Tuning a two-helix minibinder against PatD

The binder covered a mostly helical surface of PatD, a heterocyst frequency control protein from Oscillatoriales. Along this surface, exposed hydrophobic side chains lay among lysines, arginines and glutamines, and the 65-residue binder laid two helices across them. The structures here were modeled, and every effect on binding is a prediction drawn from them, not a measurement.

Target sequence: MLPEIHRQHYQRLYELLERLRQIALPETIPDRATLSKALPEVWQFFQEKILSLPADELDRQTASRVQSYQIEMHKQLKLLDTDVMFLQASRQPATIQQRQAQLGDRIKTLMGYCEAVLGSEE

Starting binder: MKMSKGEEEEEFVKQAEKAFIKNKKSLIKFMKKNGVDPKTARRYIKDFEEEFFKGLQEAKEDFEQ

The two are predicted to dock like this:
């Protein structure tokens, strides 16, 4: 069973990712300044509140699963940095929409990892 | 200060590749710290490289339109 502090932090990360997804919606004109501020906030929370969670409260199988998701999240966040950089440089409307869709898909993948961790409490 | 289209592209590519090298090193360090086995670590790095260079090529094509 996942400790309450682990649950609270993954739920909060999910909420931050949902907010990031709303900023990057493909049907809108991207708000570059807001996006540039929001992504570092997600990173800061991930590093300070997710990667810092004590694993010794978890049984070994759960700890291994959670670690695997954290490694996947770290990789996806690095790729999200790249997605944002490419979006900020995009000029053509079709390219901008494609980049926003790719960004959105990656954010949904990250949100799915949060759900998977939260669903592994049993 | 204004740069020509070619100078903008060149500067973007330089900054993107610099960020790539930094992020790749950071990811390698993170995986070592967490005891990720070498085969799995190579797969993550390969995925990261492939996605980055695909995106970079697409960005170059966008500049050239």
């Amino acid at each position: 069973m996942l400790p309450e502090i682990h649950r609270q932090h993954y739920q909060r990360l999910y909420e931050l990712l949902e907010r990031l997804r709303q900023i990057a919606l493909p049907e809108t004109i991207p708000d570059r300044a807001t996006l540039s501020k929001a992504l570092p906030e997600v990173w800061q929370f991930f590093q300070e509140k997710i990667l810092s969670l004590p694993a010794d409260e978890l049984d070994r199988q759960t700890a291994s699963r959670v670690q695997s998701y954290q490694i996947e999240m770290h990789k996806q966040l690095k790729l999200l940095d790249t997605d944002v950089m490419f979006l900020q440089a995009s000029r053509q409307p079709a390219t901008i929409q494609q980049r926003q869709a790719q960004l959105g898909d990656r954010i949904k993948t990250l949100m799915g990892y949060c759900e998977a961790v939260l669903g592994s409490e049993e | 200060m204004k740069m020509s289209k070619g100078e903008e592209e060149e500067e973007f590519v330089k900054q993107a590749e610099k960020a790539f090298i930094k992020n790749k090193k950071s990811l390698i360090k993170f995986m070592k710290k967490n005891g990720v086995d070498p085969k799995t670590a190579r797969r993550y790095i390969k995925d990261f490289e492939e996605e980055f260079f695909k995106g970079l090529q697409e960005a170059k094509e966008d500049f050239e339109q």

One long PatD helix supplied most of the site, from I71 through K75 and K78 to M85 and F86. Beyond it lay a loop carrying R91 and Q92, then a helix presenting T95, R99 and R106. Each mutant was built on the best design so far and compared with it, beginning with the starting binder.

1. F12I, in the binder's first helix, was predicted to be strongly deleterious. The phenylalanine had rested against target M85, F86 and A89, whereas isoleucine reached only A89. Binder A16 shifted from M85 to F86 and A19 picked up M85, but these small side chains apparently could not replace a broad aromatic ring.

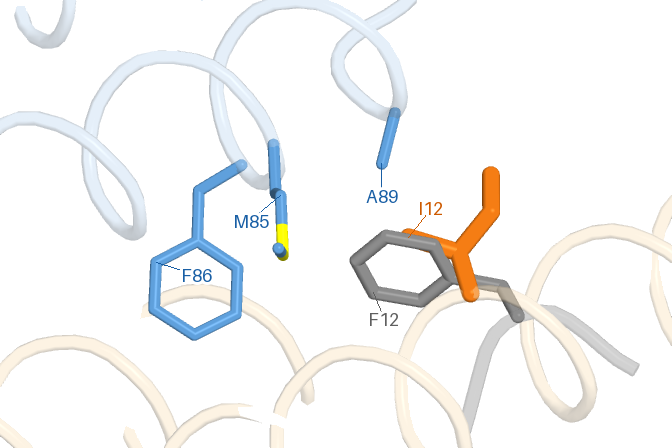
F12I beside target M85, F86 and A89, with the old side chain in gray, the new one in orange and target residues in blue. Here and below, any dashes link polar atoms that lie close in one sampled model; the discussion ignores those that don't recur across predictions.

2. F12L also had a strongly deleterious predicted effect. Leucine, like isoleucine, kept target A89 and lost M85 and F86. Since two differently branched side chains fell short in the same way, greasiness alone seemed insufficient here, and the reach and flat face of phenylalanine probably mattered.

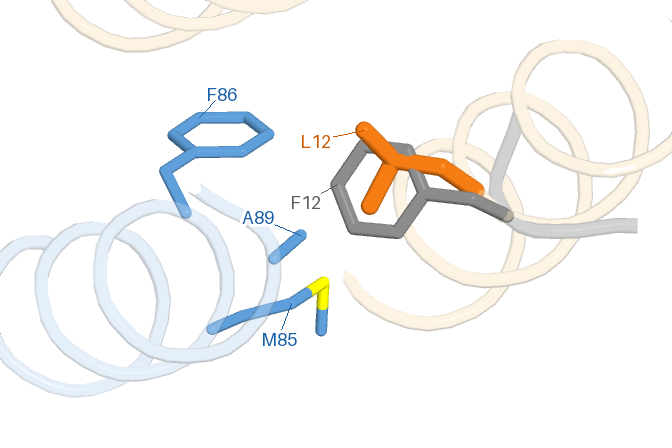
F12L with target M85, F86 and A89.

3. A16L, one helical turn along, was predicted to be highly deleterious. Alanine had touched target M85, and leucine touched both M85 and F86. However, L56 on the binder's second helix lost its own contact with F86, suggesting that the added bulk displaced a neighbor from an already occupied patch.

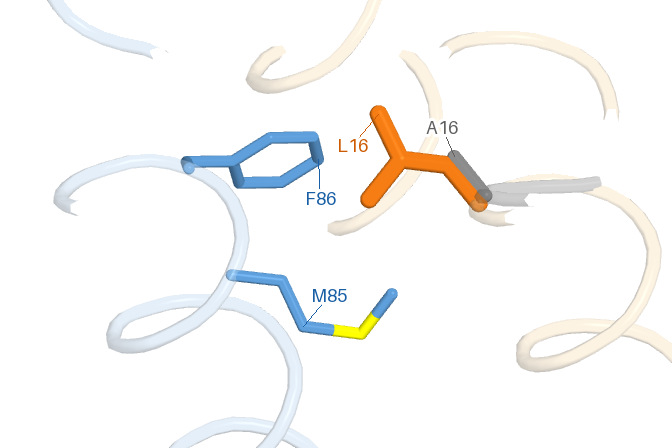
A16L with target M85 and F86.

4. F12Y and D62L together were predicted to be strongly deleterious. The complex could not be modeled reliably, so there were no new contacts to read. Binder D62, late in the second helix, had hydrogen-bonded to target T95 and the backbone of R91 and Q92, which a leucine side chain cannot do. Tyrosine also added a hydroxyl to a ring in hydrophobic surroundings, and either change could have been responsible.

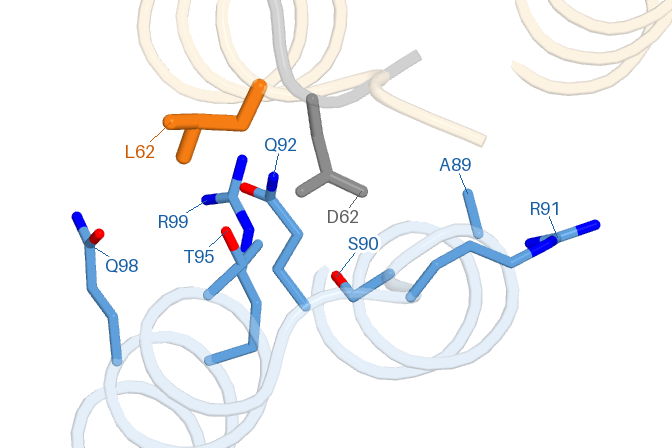
D62L with target A89, S90, R91, Q92, T95, Q98 and R99.

5. Pairing E8Q with D62T was deleterious in the prediction. Glutamine, early in the first helix, gave up the salt bridge from E8 to target R91. Threonine hydrogen-bonded to target R99 in place of the aspartate's network with R91, Q92 and T95. Farther away, binder D47 lost its salt bridge to target K75. This mutant alone could not apportion the cost.

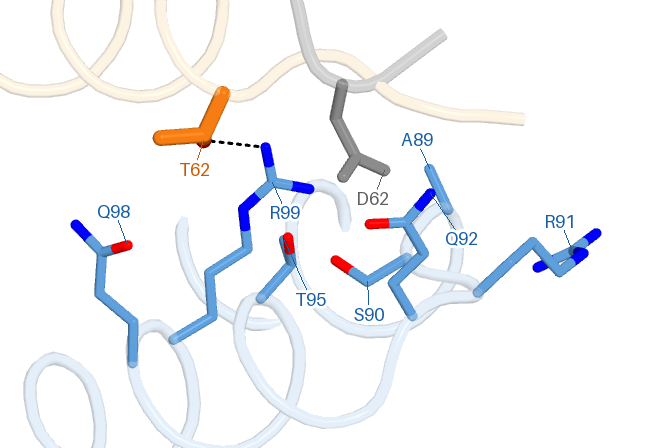
D62T with target A89, S90, R91, Q92, T95, Q98 and R99.

6. Y44H, in the second helix, was predicted to be beneficial and was carried forward. Histidine kept the tyrosine's packing against target I71, E72 and K75, but hydrogen-bonded to K75 instead of E72. Binder L27 gained contact with target K78, and binder F48 with K75. The smaller ring may have let both helices settle more closely around these lysines, whose long stems offer nonpolar surface.

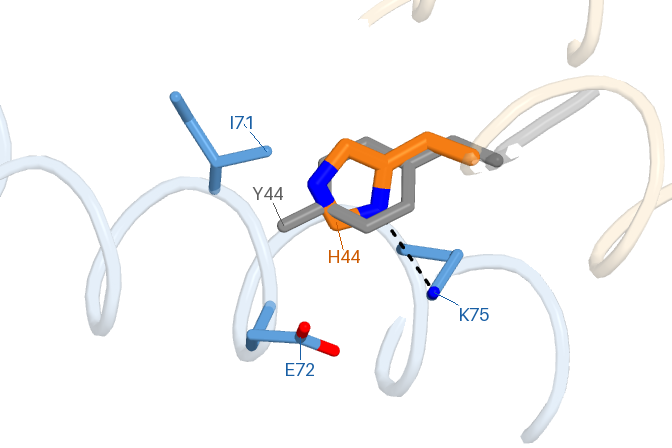
Y44H with target I71, E72 and K75.

7. S26W, in the first helix, came out as deleterious in the modeling. Serine had hydrogen-bonded to target K78, while tryptophan only grazed it, and binder L27 lost its contact with the same lysine. The large ring seemingly removed a polar partner for K78 without finding a surface to cover.

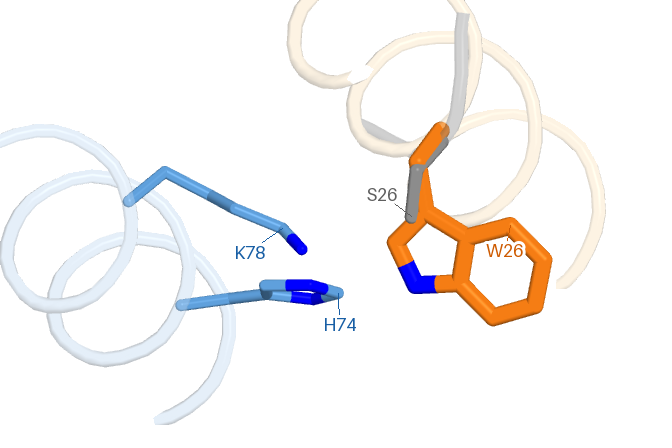
S26W with target H74 and K78.

8. E8T was predicted to be neutral and was not kept. Threonine made no lasting contact with the target, so the salt bridge to R91 disappeared, as did the packing of binder F12 on target M85 and binder N23 on target K78. The salt bridge appeared dispensable, which hints that D62T was the costlier half of mutant 5.

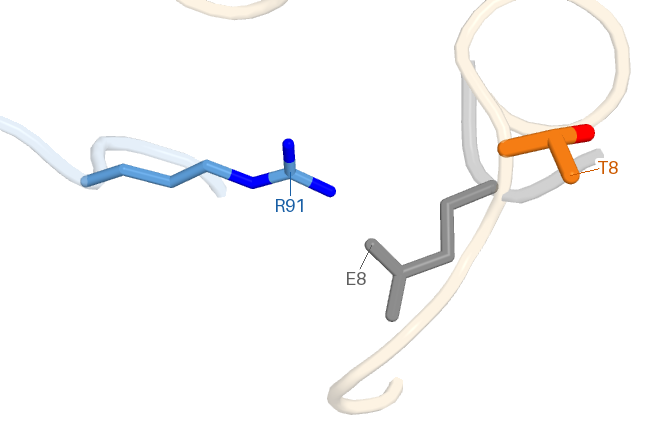
E8T with target R91.

9. For A16Y, the prediction was strongly deleterious. Tyrosine traded the alanine's contact with target M85 for T82 and F86. Binder F12 lost M85, and more distant contacts slipped too, including binder H44 against target E72. As with leucine, a larger residue at position 16 seemed to disturb the surrounding fit, despite some new polar contacts from the second helix.

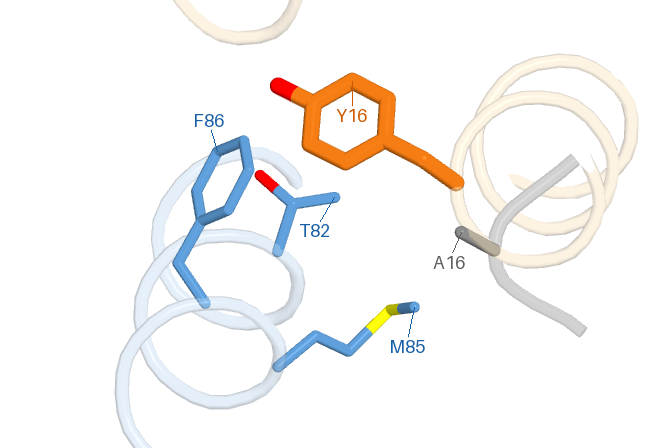
A16Y with target T82, M85 and F86.

10. The combination of E51L and D62H was predicted to be highly deleterious. Leucine, midway along the second helix, still packed against target L79 but could not keep the glutamate's salt bridge to R106. Histidine lay against target Q98, with none of the aspartate's hydrogen bonds. Binder D47 also ended up near the like-charged target E72. Losing two acidic anchors plausibly shifted the binder, though their separate effects were unresolved.

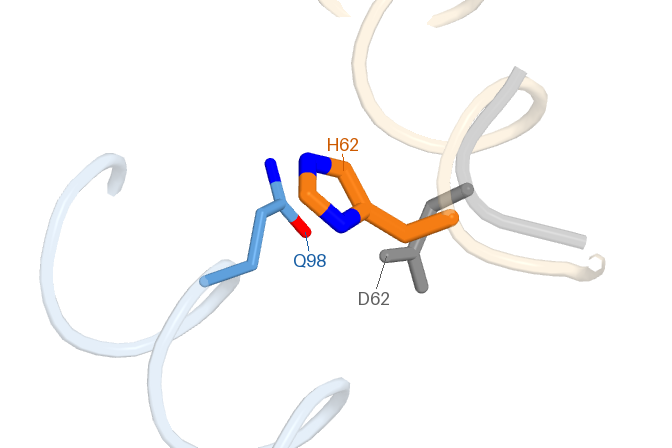
D62H with target Q98, the old binder laid onto the new pose.

11. N23S with N34R, both in the first helix, gave a beneficial predicted effect, and both joined H44 in the best design so far. Serine largely gave up the asparagine's packing on target K78. Arginine retained the backbone hydrogen bond from position 34 to target Q67, packed on Q67 and I71, and added hydrogen bonds to Q70 and the backbone of L51. Its long stem and polar tip suit this mixed surface, making it the likelier contributor, but neither substitution was tested alone.

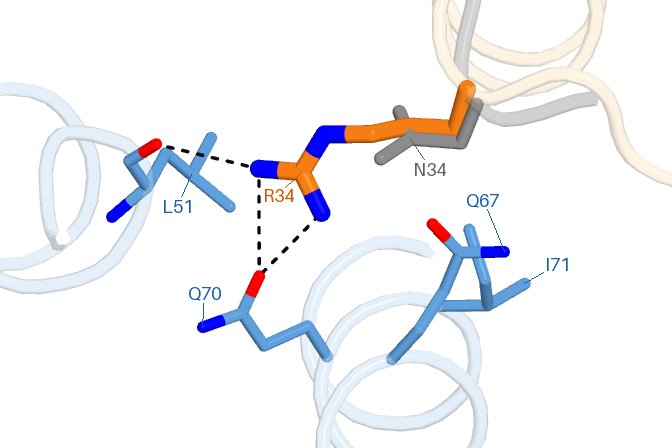
N34R with target L51, Q67, Q70 and I71.

12. F30Y plus G55A was predicted to be deleterious. In the first helix, tyrosine covered the same target residues as phenylalanine (L51, I71 and H74), but nearby binder R34 lost its hydrogen bond to the L51 backbone. In the second helix, alanine touched target F86 and lost the glycine's backbone hydrogen bond to R99. Either the extra hydroxyl or the extra methyl may have upset a close fit.

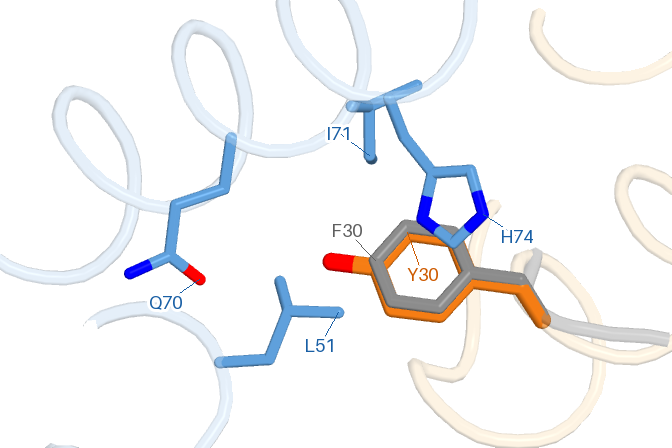
F30Y with target L51, Q70, I71 and H74.

13. The modeled effect of E51M with E58D was deleterious. Methionine preserved the packing on target L79 but not the salt bridge to R106. Aspartate, farther along the second helix, kept the negative charge yet scarcely reached target R99, probably because it is one carbon shorter than glutamate. Binder G55 also lost its hydrogen bond to R99. Links to both arginines weakened at once, so neither substitution could be singled out.

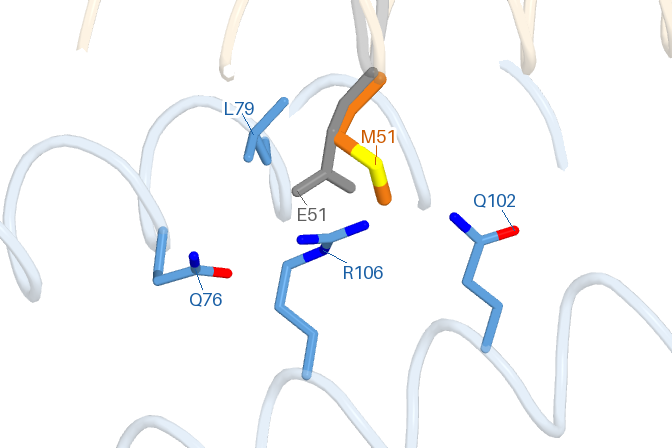
E51M with target Q76, L79, Q102 and R106.

14. S26E was neutral in the prediction, and serine stayed. Glutamate turned the hydrogen bond with target K78 into a salt bridge, while binder L27 lost its packing on that lysine. Tryptophan had cost the same L27 contact, so keeping a polar partner for K78 may be why glutamate was better tolerated.

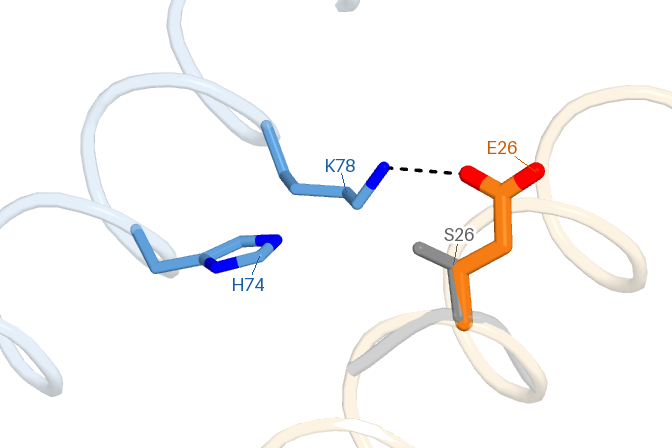
S26E with target H74 and K78.

15. F30L was predicted to make little difference and was not adopted. Leucine reached the same target L51, I71 and H74 as phenylalanine. Nearby, binder S26 switched its hydrogen bond from target K78 to H74, and binder R34 lost its backbone bond to Q67. Unlike position 12, this site seemed content with a medium-sized aliphatic side chain.

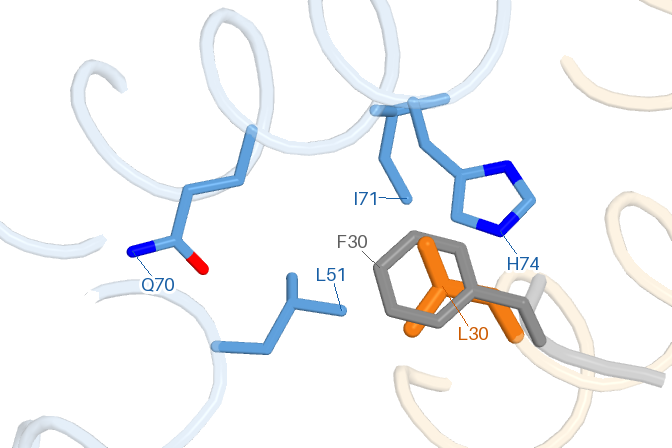
F30L with target L51, Q70, I71 and H74.

16. A16L, now on the design carrying S23, R34 and H44, was again predicted to be deleterious, though less severely. Leucine once more added target F86 to the alanine's contact with M85, and binder L56 once more lost F86. The same exchange on two backgrounds supported the idea that this spot had little spare room.

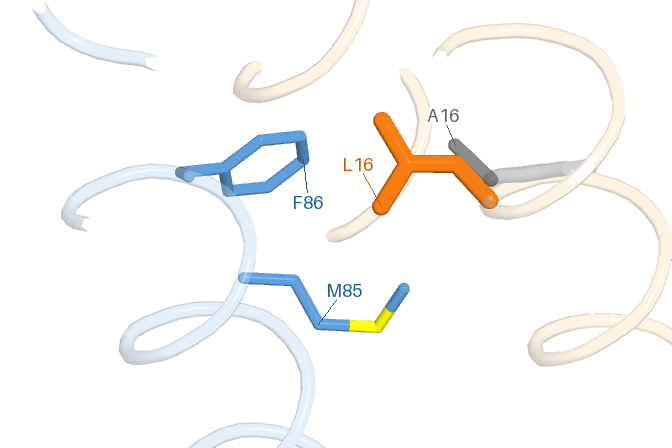
A16L with target M85 and F86.

The best design overall carried N23S, N34R and Y44H. It was predicted to improve on the starting binder, and its interface was modeled with confidence.

Final binder: MKMSKGEEEEEFVKQAEKAFIKSKKSLIKFMKKRGVDPKTARRHIKDFEEEFFKGLQEAKEDFEQ

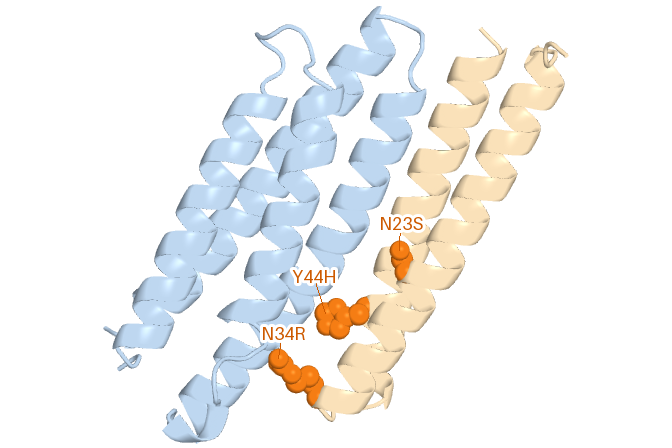
The whole final complex, with the target in pale blue, the binder in pale orange and the side chains that differ from the start as orange spheres.

Against PatD, the predictions favored a closely fitted hydrophobic cover over target M85, F86 and A89. That meant phenylalanine at binder position 12 and alanine at 16, with F52, L56 and A59 sharing F86. Isoleucine or leucine at 12 and bulky residues at 16 are the clearest things to avoid.

Around target L51, I71 and H74, the models accepted phenylalanine or leucine at binder position 30 and favored arginine at 34, tested together with serine at 23. Target K75 was better matched by histidine than tyrosine at 44, while K78 suited a polar partner at 26, serine or glutamate, over tryptophan.

The predictions also favored keeping the acids of the binder's second helix: E51 for target R106, E58 for R99, and D62 for T95 and the R91–Q92 backbone. Every mutant that altered them fared worse, although each carried two substitutions. The salt bridge from binder E8 to target R91, by contrast, could be given up at little predicted cost.